Variants of a minibinder against Ktr system potassium uptake protein A

The target was the bacterial Ktr system potassium uptake protein A.

Target sequence: MKSKKSKKSILIIGLGKFGRYLALKMQELGNQVMVVDKEEAESQKLATKIDDIFIGDCTNEEVLKSLGITDFDICFVTIGENFEASITITMLLKKLGARYTVVKTGSDLQSDLLKKIGADEIIYPEKELAEKLSLKYHTGYSMKSYLELNQDYSIIEMDVPKHWIGNSLTELNLRRKLGLNIIAIKNSGSVNVVPEPEEHFRENDVIVVVGRQSTIIEYIQE

Starting binder sequence: SQAEFSLNLSRTNLEFGKRLLNEGGTLEELDAYFAAMREIVKDNPDAQYVLEAIYQVFRLRVIAAQ

All structures and binding outcomes described here were computed, and none was measured.

The starting binder served as the template for the first mutant, which combined A3->S in helix 1 with A53->I in helix 3. A3 had only grazed the target's T59, while A53 had rested against its K116 and I117. The mutant scored far below the template and could not be placed reliably on the target. A branched side chain may have been too bulky for position 53, although the pair left the contribution of each mutation open.

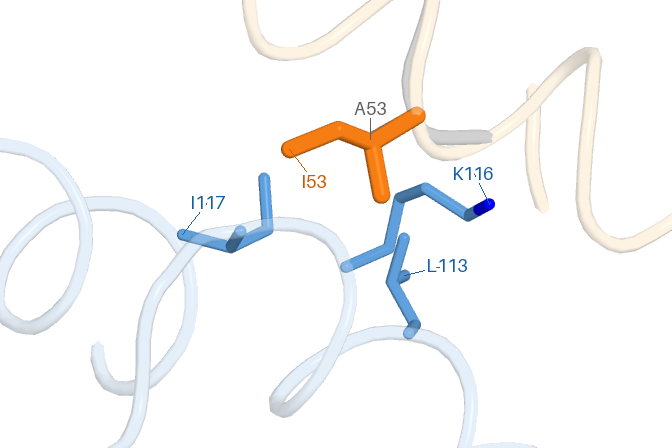
A53->I overlaid on the template's pose near target L113, K116 and I117, with the old side chain in gray, the new one in orange and target residues in blue. Only one of the repeated predictions is pictured each time, with dashes for its possible hydrogen bonds; the discussion ignores those that don't recur across predictions.

A53->L, made alone, changed the same alanine beside the target's K116 and I117. Predicted affinity fell steeply, and no well-defined complex emerged. Together with the isoleucine mutant, this suggested that the binder and target helices approached too closely here to admit a large side chain, even a hydrophobic one.

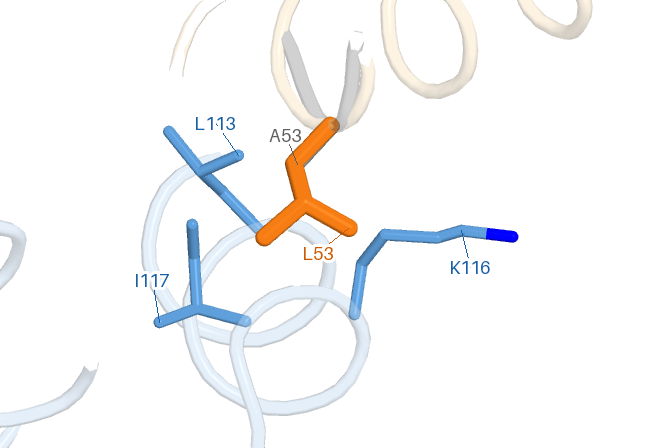
A53->L overlaid on the template's pose, with target L113, K116 and I117.

In helix 1, L14->F was paired with K18->R. The leucine had lain against the target's F83, and the lysine against its L109. This mutant was expected to be a much weaker binder than the template, and its position on the target was uncertain. Both mutations preserved chemical class but enlarged the side chain, so either might have disturbed a close fit.

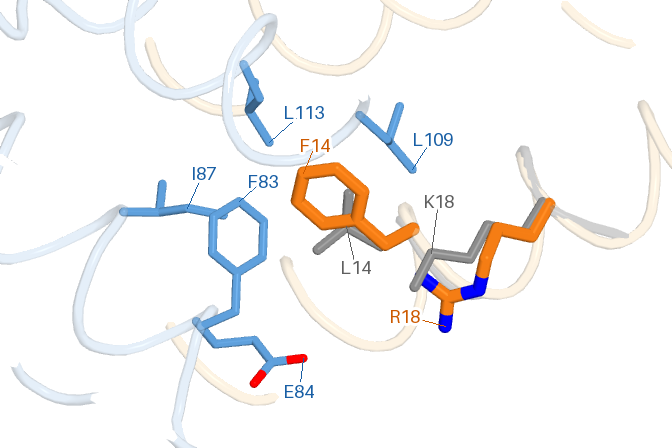
L14->F and K18->R in the template's pose, near target F83, E84, I87, L109 and L113.

Y49->W replaced a helix 3 tyrosine that had contacted the target's M91 and I117 and formed a hydrogen bond to the backbone of I117. The result was a large fall in predicted affinity, with no dependable binding geometry. Tryptophan is also aromatic, but it is wider and lacks the hydroxyl, so it probably could not reproduce the packing and the hydrogen bond together.

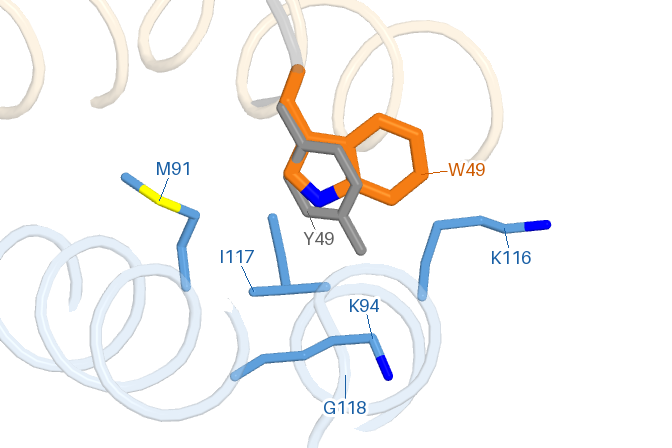
Y49->W superposed on the template's pose, with target M91, K94, K116, I117 and G118.

Further along helix 3, F58->Y added a hydroxyl to a ring that had leaned on the target's L109. The mutant scored well below the template and had no clear placement. A hydroxyl is costly to remove from water unless it finds a hydrogen-bonding partner, and the nonpolar surroundings of this ring may have offered none.

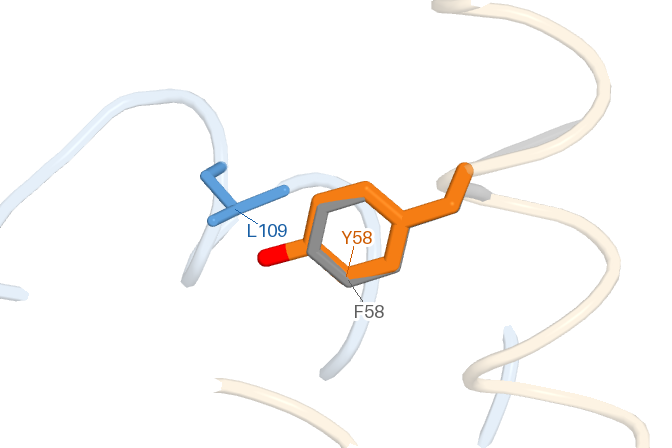
F58->Y beside target L109, shown in the template's pose.

Another double mutant joined L14->S to K18->R, altering the binder's contacts with target F83 and L109, respectively. Predicted affinity dropped sharply, and the arrangement of the two proteins was left in doubt. Small, polar serine would be expected to cover F83 poorly, but its effect could not be separated from that of the arginine.

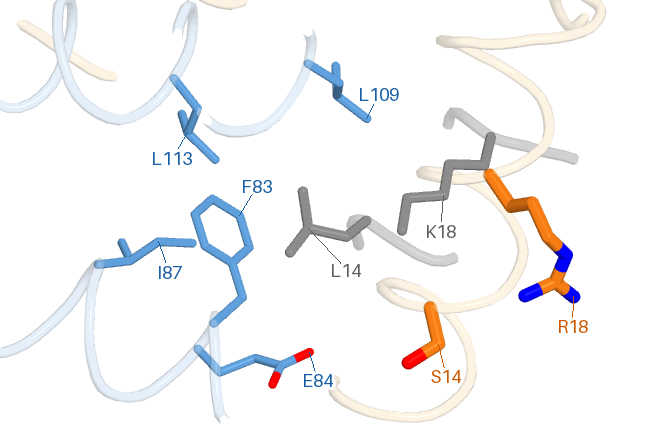
L14->S and K18->R overlaid on the template's pose, with target F83, E84, I87, L109 and L113.

L14->F was then made by itself, changing the leucine next to target F83 while retaining the binder's K18. It too scored far below the template and gave no trustworthy complex. Phenylalanine was thus sufficient for a large loss without K18->R. Position 14 seemed to need a nonpolar group of about leucine's size and shape, a reading also consistent with the serine mutant.

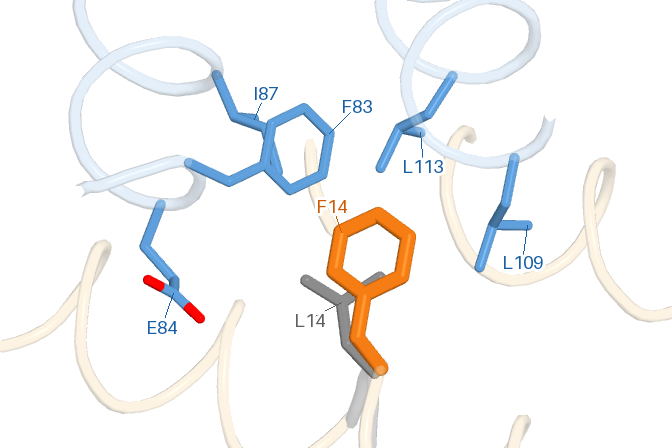
L14->F in the template's pose, among target F83, E84, I87, L109 and L113.

K18->E reversed the charge of the helix 1 lysine that had touched the target's L109. The mutant was expected to be a weaker binder, though the loss was smaller than the preceding ones. Its contacts could not be assigned with confidence. Because the target's D108 and D112 lay near L109, repulsion between acidic groups was a plausible cause.

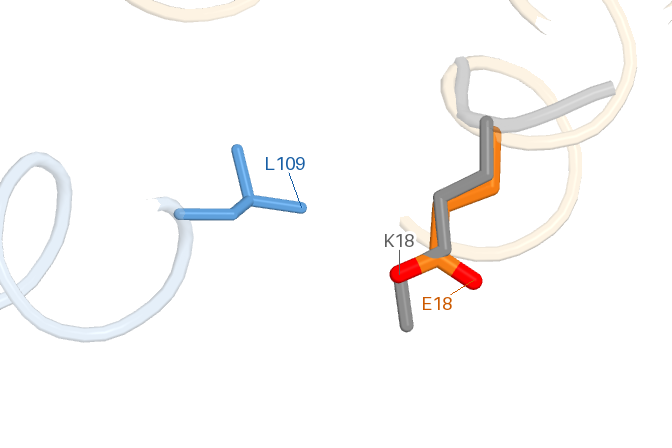
K18->E with target L109.

In the middle of helix 3, I54->W exchanged an isoleucine that had sat against the target's L113. Predicted affinity fell far below that of the template, and no convincing binding mode remained. The rigid indole was probably too large for a space that had suited a compact aliphatic side chain.

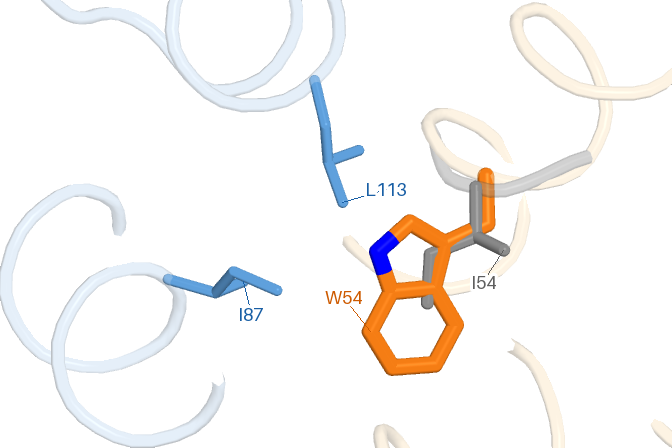
I54->W superposed on the template's pose, beside target I87 and L113.

Y49->K and V50->L altered adjacent binder residues. Both had contacted the target's M91 and I117, with Y49 also bonding to the I117 backbone and V50 reaching target I87. The pair scored far below the template, without a reliable docked structure. Loss of the tyrosine's ring and hydroxyl could have accounted for this, although a poor fit of leucine at position 50 was not excluded.

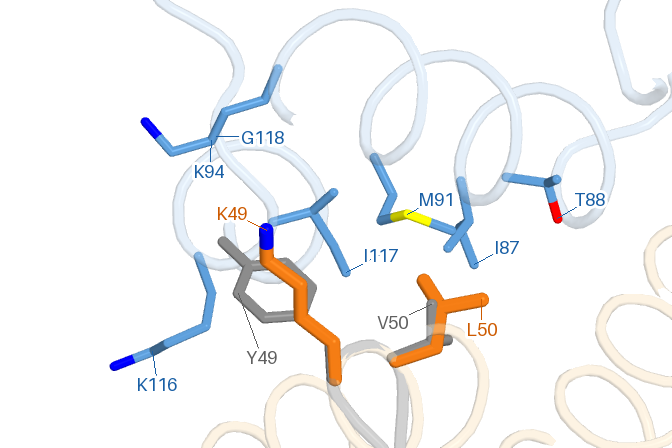
Y49->K and V50->L in the template's pose, with target residues including I87, M91 and I117.

L60->E put an acid toward the end of helix 3, where the leucine had made no consistent contact with the target. Predicted affinity rose, and this mutant became the template. E60 formed a salt bridge with the target's K116, and the binder's V57 now touched that lysine as well. The gain probably came from adding a complementary charge at the edge of the interface without disturbing its nonpolar center.

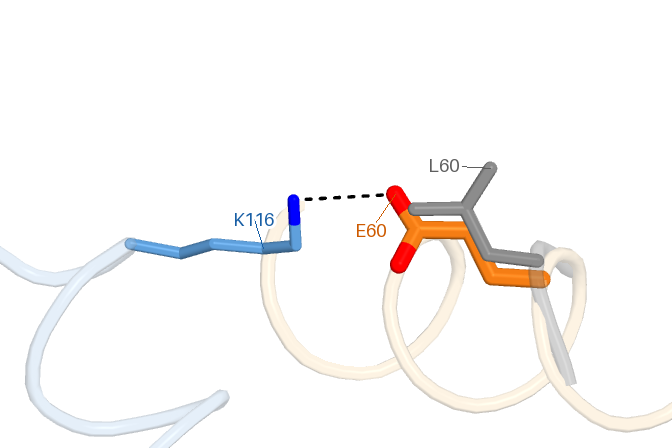
L60->E with target K116.

With E60 in place, V50->I was combined with Q56->E. V50 had nestled among the target's I87, M91 and I117, and Q56 had lain along its K116. The mutant scored above the template and replaced it, so both mutations were carried forward. Each new residue kept the same partners, and the contacts alone did not explain the gain. Isoleucine may have filled the hydrophobic patch more fully, or glutamate may have attracted K116, but neither was tested separately.

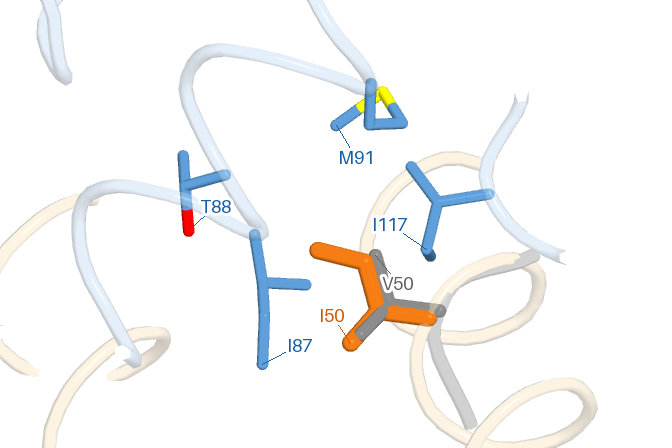
V50->I among target I87, T88, M91 and I117.

F58->W and R61->P changed two helix 3 residues that had shared the target's L109, with R61 also forming a salt bridge to target D112. A much weaker binder was predicted, one with no settled position on the target. Proline could not make the salt bridge and tends to disrupt helices, while tryptophan may have crowded L109. Either could have caused the loss.

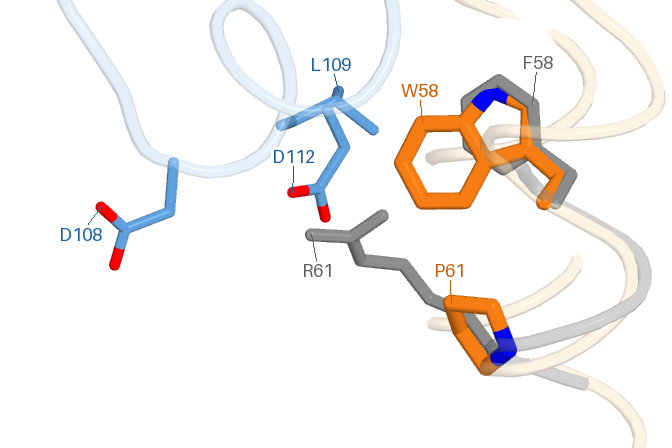
F58->W and R61->P overlaid on the template's pose, near target D108, L109 and D112.

R11->Q removed a positive charge from helix 1, where the arginine had rested on the target's E84. This mutant scored below the template. Q11 still touched E84, but elsewhere the binder's D46 lost its packing against target K95. Although arginine had shown no salt bridge here, its charge probably complemented the acidic E84 better than a neutral amide did.

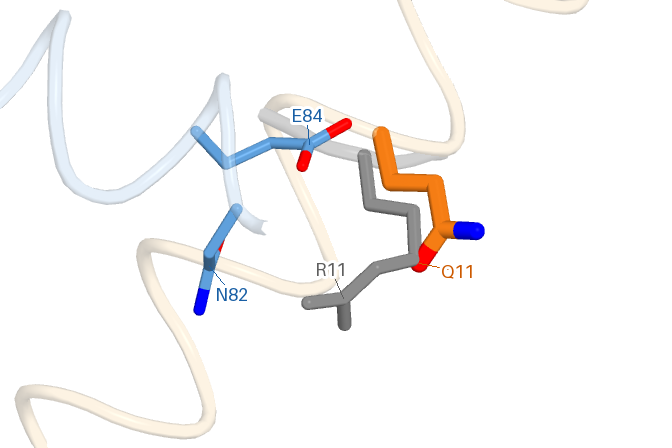
R11->Q beside target N82 and E84.

Also in helix 1, L7->Y was made together with K18->E. In the template, L7 had contacted the target's T59 and E84, and K18 its L109. Predicted affinity fell by a wide margin. Y7 kept the leucine's partners and added target A85, but E18 scarcely reached L109, and the binder's S10 lost contact with E84. The aromatic ring may have displaced the helix, yet K18->E had already been unfavorable on the starting binder, so the loss could not be assigned to tyrosine alone.

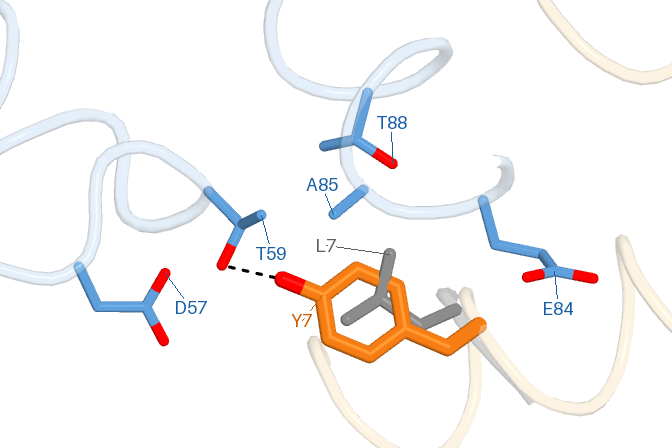
L7->Y with target D57, T59, E84, A85 and T88.

D46->M and V57->Q were introduced together in helix 3. D46 had touched the target's M91 and formed a salt bridge with its K95, while lying close to the like charge of its E61. V57 had been surrounded by target L109, D112, L113 and K116. The mutant was expected to bind far more weakly than the template, and its complex was poorly defined. Any relief of repulsion from E61 was apparently outweighed by losing the salt bridge, by placing a polar amide among leucines, or by both.

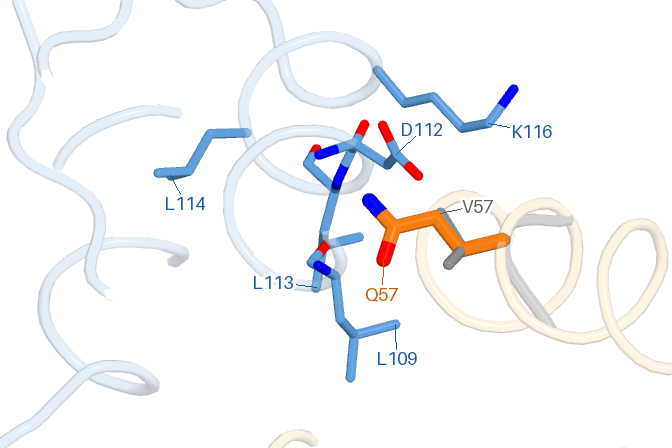
V57->Q in the template's pose, with target L109, D112, L113, L114 and K116.

S6->L and L7->Q changed neighboring residues in helix 1. S6 had had no regular partner on the target, whereas L7 had lain against target T59 and E84. The mutant scored far above the template and took its place. Q7 formed a hydrogen bond with the target's loop residue N82 and packed against its E84 and A85. L6 only brushed target T88 and M91, and the binder's A3 settled against target T59. Glutamine probably suited this partly polar surface, and leucine may have helped by favoring a helix more than serine does, but their individual contributions remained unknown.

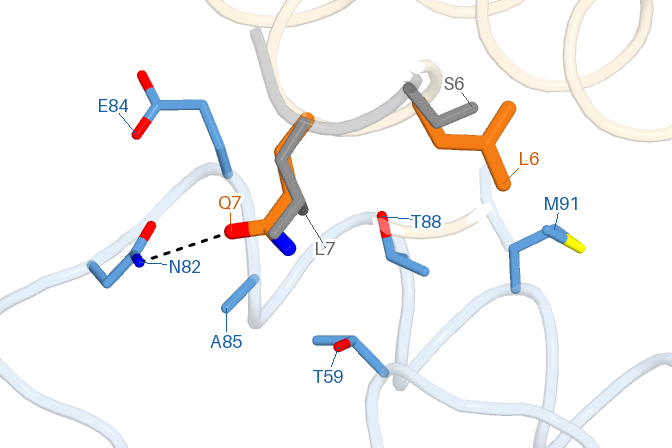
S6->L and L7->Q with target T59, N82, E84, A85, T88 and M91.

This mutant was the best of the series. It carried S6->L, L7->Q, V50->I, Q56->E and L60->E, had a confidently predicted interface, and was expected to be a much stronger binder than the starting design.

Final binder sequence: SQAEFLQNLSRTNLEFGKRLLNEGGTLEELDAYFAAMREIVKDNPDAQYILEAIYEVFRERVIAAQ

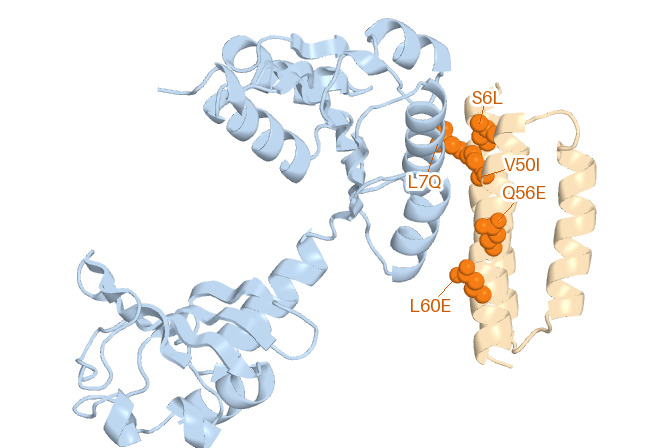
The whole final complex, with the target in pale blue, the binder in pale orange and side chains that differ from the start as orange spheres.

Overall, the predictions favored a binder that covered the target's F83, I87, M91, L109, L113 and I117 with closely fitted, largely nonpolar side chains. Helix 3 supplied most of them: tyrosine at 49 with its hydrogen bond to the target backbone, a small alanine at 53, branched aliphatic residues at 50, 54 and 57, and phenylalanine at 58. Helix 1 added leucine at 14. Added bulk was the clearest thing to avoid, since single mutations to larger residues at 14, 49, 53 and 54 each lowered predicted affinity greatly, as did a hydroxyl at 58.

Around this center, the predictions favored polar groups matched to their neighbors. The best binder set E56 and E60 by target K116, D46 by target K95, R61 by target D112 and R11 by target E84, and it kept K18 against target L109. Its Q7, introduced along with L6, supplied a hydrogen bond to target N82. Removing the positive charge at binder position 11 or reversing it at 18 was unfavorable, as were the double mutants that gave up D46 or R61. Every mutant that raised predicted affinity included a polar mutation at the rim and left the nonpolar center nearly unchanged.